# Covering the greasy surfaces of T cell receptor alpha variable 9-2

A leucine-rich helix and a sheet studded with aromatic rings pose a shared chemical problem: how can one small protein shield both from water while satisfying the polar groups around them? That is the task for a 75-residue minibinder against T cell receptor alpha variable 9-2. All structures here are computed, and each outcome reflects how a prediction model rates the interface, with nothing measured.

Target sequence: MNYSPGLVSLILLLLGRTRGDSVTQMEGPVTLSEEAFLTINCTYTATGYPSLFWYVQYPGEGLQLLLKATKADDKGSNKGFEATYRKETTSFHLEKGSVQVSDSAVYFCALS

Starting binder: SSNKKLIAMKKLENGYELFILAVDNKFELALLKDGKQKKEITIKMAKSLSDSEILSKIEKAIDKFEKFIEEKANQ

Here is the predicted structure of the unmutated complex.
Amino acid sequence: MNYSPGLVSLILLLLGRTRGDSVTQMEGPVTLSEEAFLTINCTYTATGYPSLFWYVQYPGEGLQLLLKATKADDKGSNKGFEATYRKETTSFHLEKGSVQVSDSAVYFCALS
Amino acid sequence: SSNKKLIAMKKLENGYELFILAVDNKFELALLKDGKQKKEITIKMAKSLSDSEILSKIEKAIDKFEKFIEEKANQ
Repeated sequence: MNYSPGLVSLILLLLGRTRGDSVTQMEGPVTLSEEAFLTINCTYTATGYPSLFWYVQYPGEGLQLLLKATKADDKGSNKGFEATYRKETTSFHLEKGSVQVSDSAVYFCALS
Repeated sequence: SSNKKLIAMKKLENGYELFILAVDNKFELALLKDGKQKKEITIKMAKSLSDSEILSKIEKAIDKFEKFIEEKANQ
């Protein structure tokens, strides 16, 4: 860890992000084996009704949107990935049943 | 120690989105529109830089993104 937790708090303040809205992503494997089932957990805390998003970054590439859900009970899907907006558990877990080596990437959960 | 971590995401003007990622000794600021990255600015966290100096560099990078957004709106 090459930065202080205090610096992160200051960055959030700079952006006007002092409200309680947040996501917590459990770190999933960056490197994947073929045909494995993948789940990357995401839970959130928000005031109001956020949209939820998964972004992906493949090696050497920029960030791109993978999928989104705009309201409770919506399911986003793309490239065999799915995530369901679950208000009862405040979660948006990313799942794929048959991963490929080409799915090796960094995945990010976000809200807005 | 090489894991990227999403620090913040914020909506900007005209449908742009700002992402701030932390990786190793760096912050990577990405500007996206329509789910695709359009620009990136990297800020290195050298031991000689204070938190306020790093914040100033982040603020200047955001200013550059806002100017880019304004330029695109005028094209």

The binder's strands lie across the target's sheet, and its helix meets the target's N-terminal helix. Every replacement is in the binder, and each mutant is compared with the working design, initially the starting sequence.

## L32→W and I62→F

L32, on the binder's third strand, rests against target Y55 and L63, while helical I62 grazes target L15. The mutant ranks far lower, and the model cannot place it reliably. Two larger rings may crowd the interface, though either could be responsible.

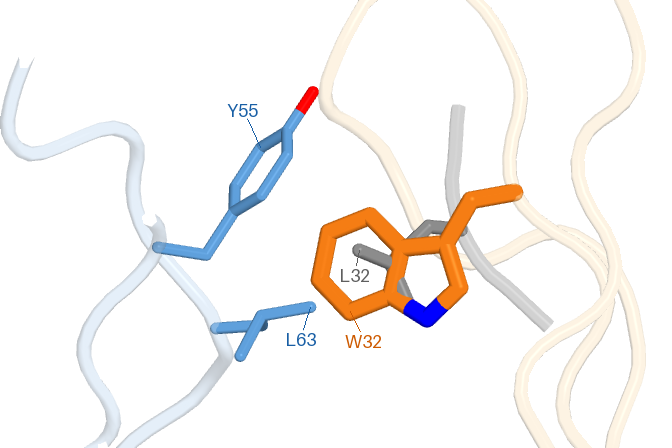
L32→W beside target Y55 and L63, with the old side chain gray, the new one orange and target residues blue. Each close-up shows one of several predicted models, with close polar atoms joined by dashes; the description keeps to bonds found in a majority of the models.

## N3→H, F19→I and L21→W

N3 has no lasting target contact. On the second strand, F19 touches target Y55 and L63, and L21 touches target L63 and F108. The modelled interaction gets much weaker, with no dependable pose. Shrinking one side chain while enlarging its neighbor plausibly spoils the fit around target L63.

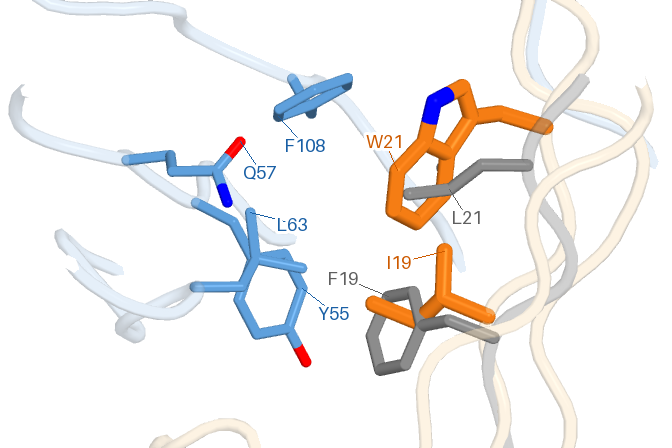
F19→I and L21→W with target Y55, Q57, L63 and F108.

## L6→Q and D51→G

L6 lies against target F108, and D51 against target L7. This mutant is expected to be a much weaker binder, and its placement is uncertain. Glutamine brings a polar amide to an aromatic surface, and glycine may loosen the binder's helix.

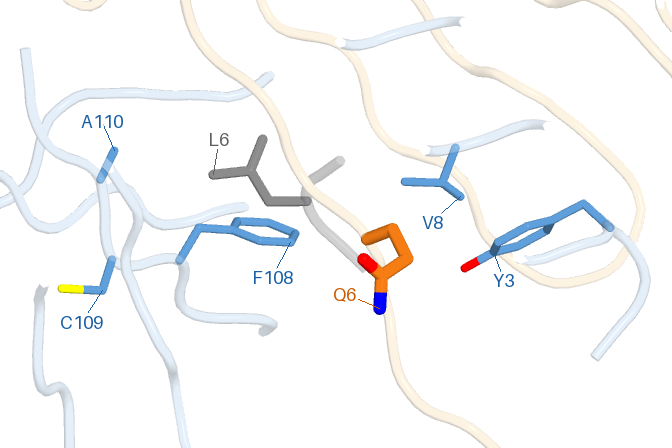
L6→Q, overlaid on the earlier pose, near target F108, C109 and A110.

## S2→L, K11→P and L21→I

S2 makes no consistent contact, K11 brushes target S112, and L21 sits against target L63 and F108. The mutant ranks higher and becomes the working design.

L2 now reaches target P29 and V106, P11 settles against target S112, and I21 keeps both of leucine's partners, although binder L55 loses target L7. Extra nonpolar contact may help, as may isoleucine's preference for strands, but no single replacement can be credited.

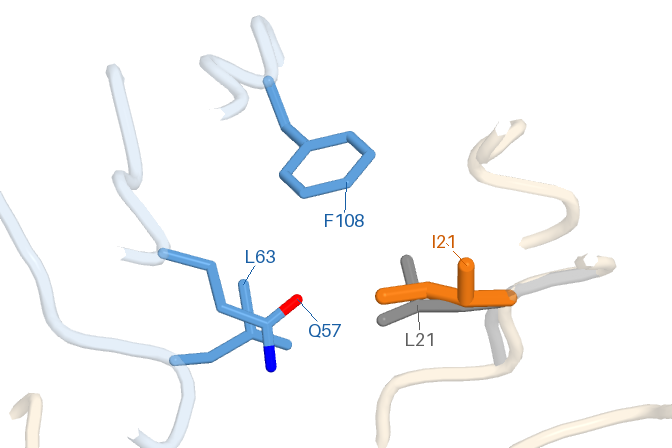
L21→I with target Q57, L63 and F108.

## F27→L, L55→W and I58→K

All three face the target's helix: F27 meets target Y3, L7 and I11, L55 meets target L10, I11 and L14, and I58 meets target I11. The ranking falls sharply, and no credible complex emerges. A lost ring, added bulk and a charge in a greasy cluster are all possible causes.

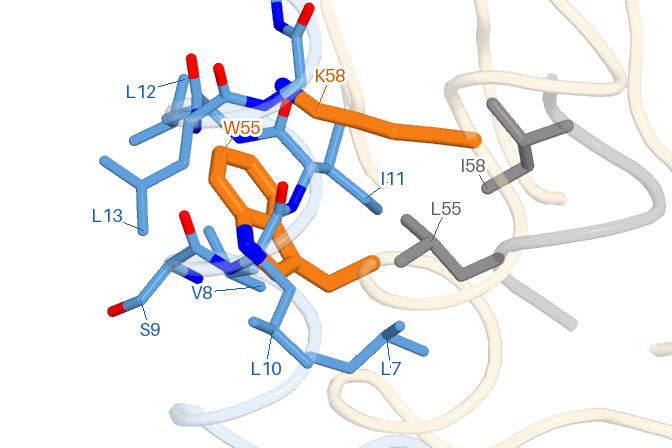
L55→W and I58→K, overlaid on the earlier pose, along target L7 through L15.

## L2→S and I21→S

L2 covers target P29 and V106, while I21 covers target L63 and F108. The modelled interaction weakens greatly, leaving the pose unresolved. The starting design docked with S2, so suspicion falls on S21, probably too small and polar for this patch.

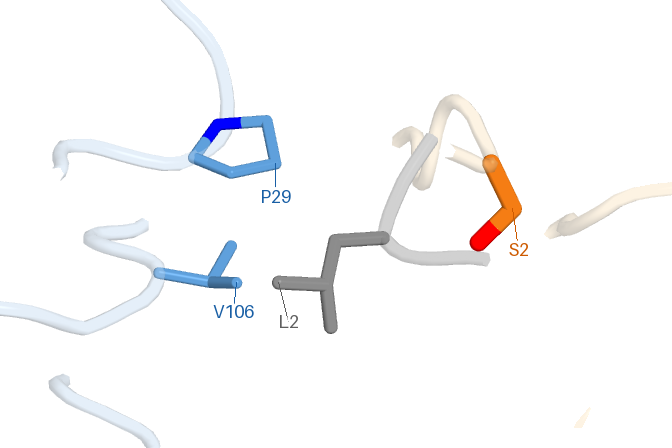
L2→S beside target P29 and V106.

## L6→Y, I20→L and D51→W

In the working design, L6 contacts target F108 and A110, and I20 skims target I11 and L15. D51 touches target L7 and hydrogen-bonds to target S4. The result ranks far lower, without a trustworthy pose. The two new rings may simply lack room.

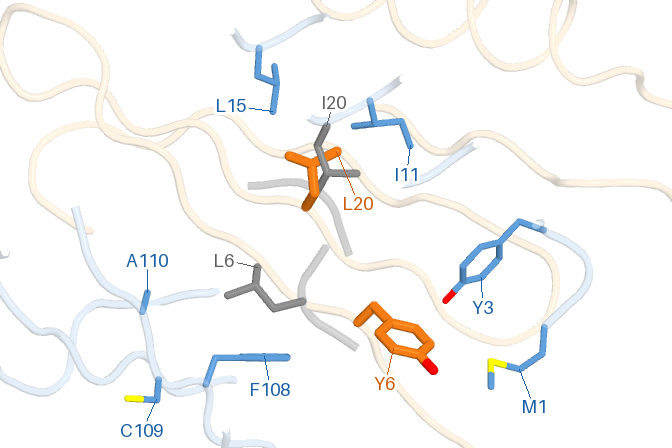
L6→Y and I20→L, overlaid on the earlier pose, near target I11, L15 and F108.

## M9→I and D24→G

M9 makes a backbone hydrogen bond to target R17 and touches target F53, A110 and S112. D24, in a loop, just reaches target M1. This pair is expected to give a stronger binder, and both join the working design.

I9 lies against target R19, and their backbones hydrogen-bond. G24 only grazes target M1 and N2. Binder I20, L55 and I58 gain contacts along the target's helix, while I7 loses target I11 and E17 loses its hydrogen bond to target Y55. Isoleucine may steady the strand and glycine may ease the turn, but their contributions cannot be separated.

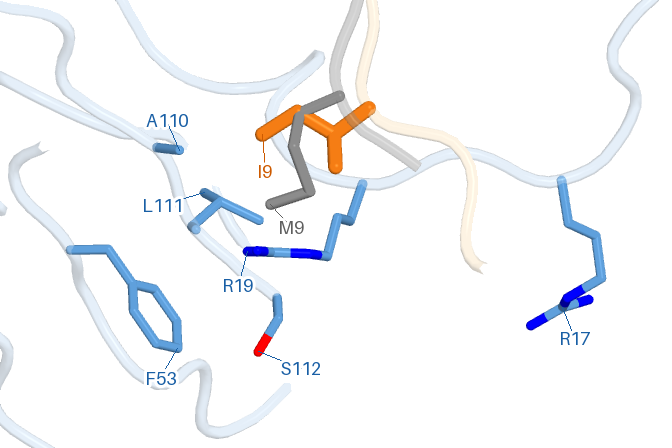
M9→I with target R17, R19, F53, A110 and S112.

## I21→F, G35→L and Q37→Y

I21 touches target F108. G35 pairs its backbone with target L65, and Q37 rests on target G62 while hydrogen-bonding to the backbone of target L63. The mutant ranks much lower.

F21 still meets target F108 and L35 touches target Y55, Q64 and L65, but Y37 finds no stable partner, and binder L32 loses target Y55. The hydrogen bonds from positions 35 and 37 disappear, suggesting that added bulk cannot substitute for pairing with this strand edge.

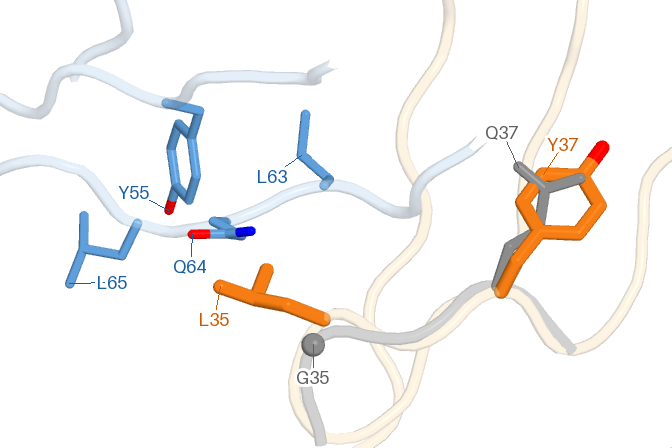
G35→L and Q37→Y near target Y55, L63, Q64 and L65, with the old binder overlaid on the new pose.

## T42→I and K60→S

Neither T42, on a strand, nor K60, on the helix, holds a target contact. The ranking is essentially unchanged, and the working design stays. The new residues also remain clear of the target, which probably explains the tolerance, though binder K47 loses target M1.

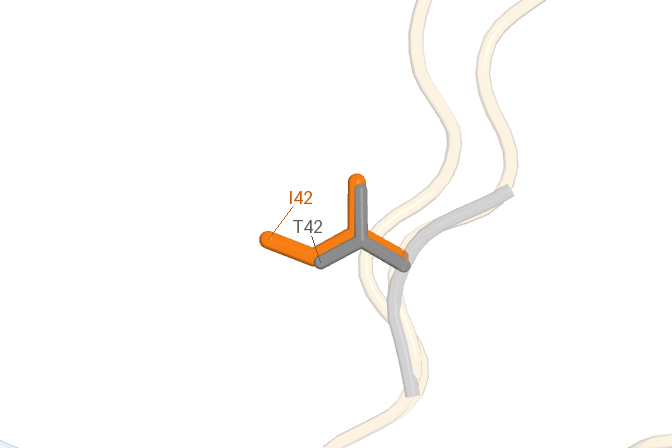
T42→I, with no target residue close enough to draw.

## V23→H and L49→M

Strand residue V23 and loop residue L49 have no regular partners on the target. Predicted binding stays about level, so neither replacement is kept. H23 and M49 add no contacts, and losing the one between binder K47 and target M1 again seems to cost little.

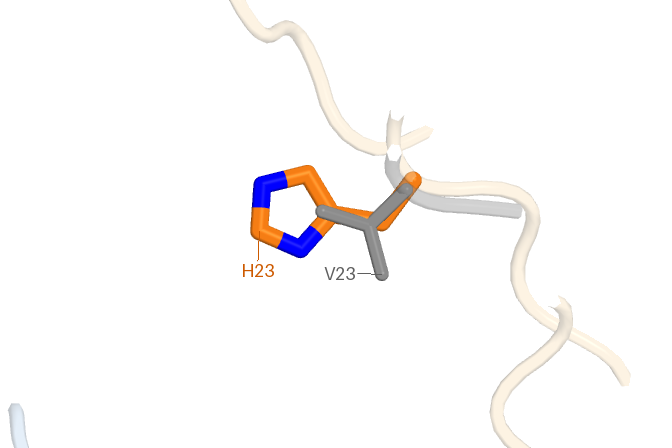
V23→H, with no target residue within drawing range.

## V23→H, D51→V and F68→Y

Of these three, only D51 touches the target, at L7. The modelled interaction holds roughly steady, and the working design is retained. H23 brushes target Y3, V51 brushes target L7 and L10, and Y68 makes no lasting contact. Position 51 evidently does not require a negative charge.

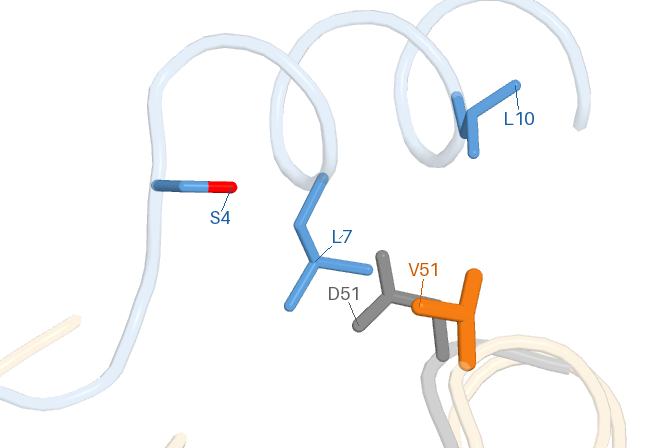
D51→V with target S4, L7 and L10.

## L6→Q and Q37→V

L6 leans on target F108, while Q37 touches target G62 and hydrogen-bonds to the backbone of target L63. A much weaker binder is expected, with no convincing docked arrangement. Glutamine may suit the aromatic patch poorly, and valine has no side-chain group for hydrogen bonding.

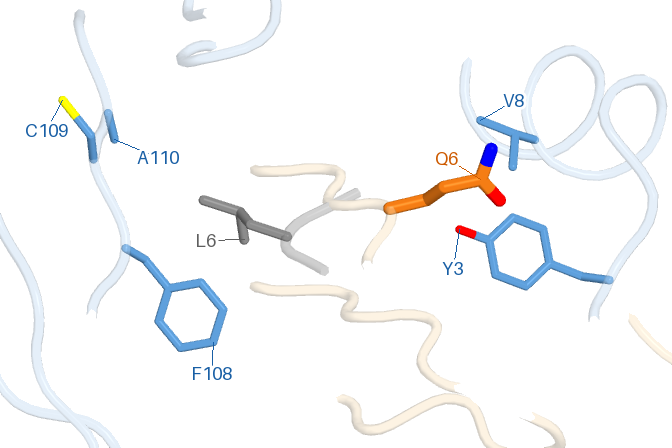
L6→Q, overlaid on the earlier pose, beside target F108 and A110.

## I7→M and F19→M

I7 nestles against target Y3 and V8, and F19 against target Y55 and L63. The mutant drops far down the ranking and cannot be positioned with confidence. Both sites stay nonpolar, so the loss may reflect shape: methionine is more flexible than either residue it replaces.

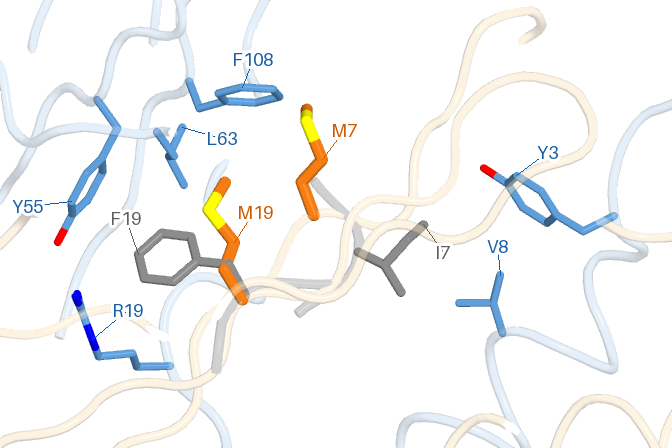
I7→M and F19→M, overlaid on the earlier pose, with target Y3, V8, Y55 and L63.

## E28→L and D51→S

E28 lightly touches target Q57, and D51 lies against target L7. The modelled interaction becomes much weaker. L28 has no persistent contact, S51 only skims target L7, and binder K47 loses target M1. These small changes do not explain so large a drop.

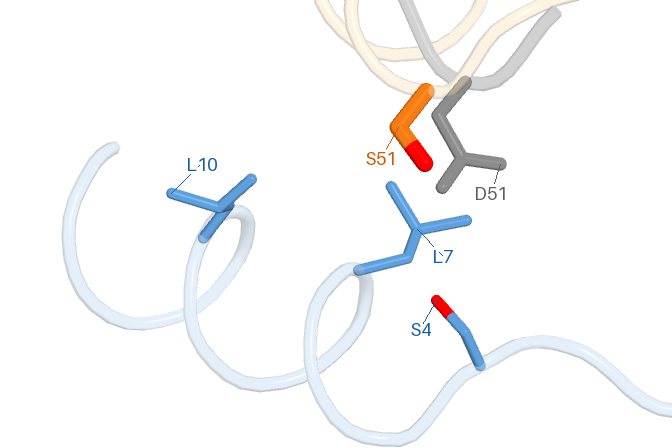
D51→S with target S4, L7 and L10.

## I21→A and K47→E

I21 contacts target F108, and loop residue K47 contacts target M1. This mutant ranks far lower and lacks a reliable pose. Earlier mutants lost the K47 contact harmlessly, which points toward alanine leaving a gap at target F108, although the charge reversal could also matter.

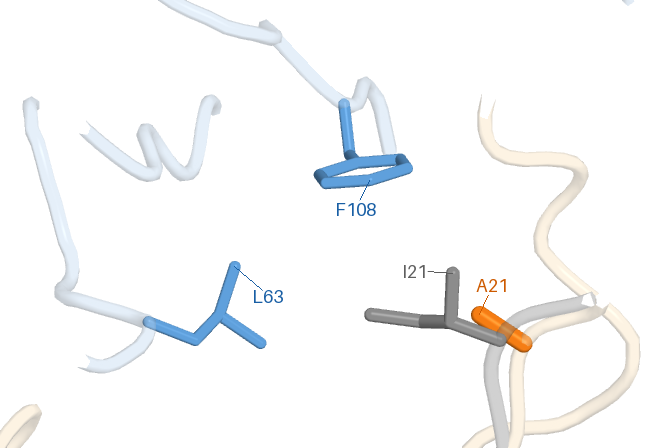
I21→A, overlaid on the earlier pose, with target L63 and F108.

## K10→A and E17→T

K10 lies against target L15 and hydrogen-bonds to its backbone, while E17 forms a salt bridge with target R19. The mutant is expected to bind much more weakly.

A10 still touches target L15, but the hydrogen bond is gone, and T17 has no steady partner. Binder I20 and L55 also lose contacts with the target's helix. The shorter side chains probably remove useful polar anchors, which new contacts from binder I9 and M45 do not offset.

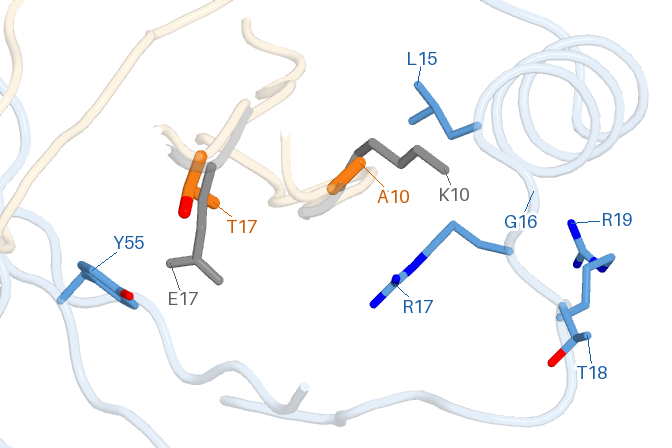
K10→A and E17→T with target L15, R17, R19 and Y55.

## The final design

The best design carries S2→L, M9→I, K11→P, L21→I and D24→G. It ranks far higher than the start, and its interface is predicted with confidence.

Final binder: SLNKKLIAIKPLENGYELFIIAVGNKFELALLKDGKQKKEITIKMAKSLSDSEILSKIEKAIDKFEKFIEEKANQ

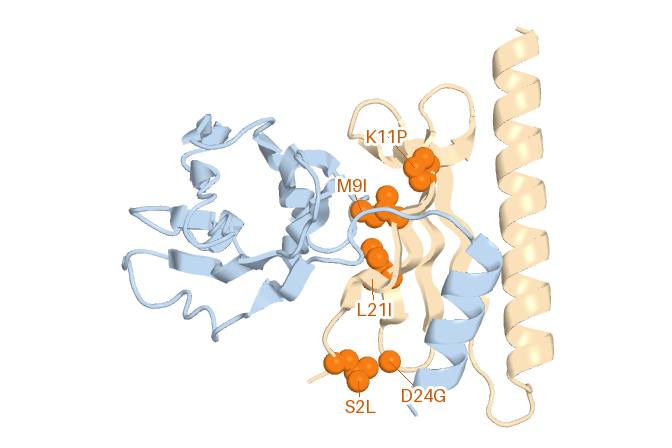
The final complex, with the target pale blue, the binder pale orange and side chains that differ from the start as orange spheres.

## What this target wants

The predictions favor closely fitted nonpolar side chains on two surfaces. On the sheet, binder L6 and I21 cover target F108, while F19 and L32 cover target Y55 and L63. Position 21 appears to want a medium aliphatic residue: leucine and isoleucine work in the models, whereas every mutant with serine, alanine, phenylalanine or tryptophan there ranks far lower. Around the target's N-terminal helix, the favored arrangement uses aromatic F27 and aliphatic I7, I20, I54, L55 and I58.

Polar contacts border these patches. The models favor keeping G35 and Q37 paired with the target's strand edge, I9 backbone-bonded to target R19, acidic E17 beside that arginine, and K10 reaching the backbone of target L15.

Because every mutant combines replacements, these preferences remain inferences. They argue against putting polar groups or oversized rings into the nonpolar patches, and against shortening the polar anchors. Binder positions 23, 42, 49, 60 and 68 tolerate the replacements tried, but offer no predicted gain.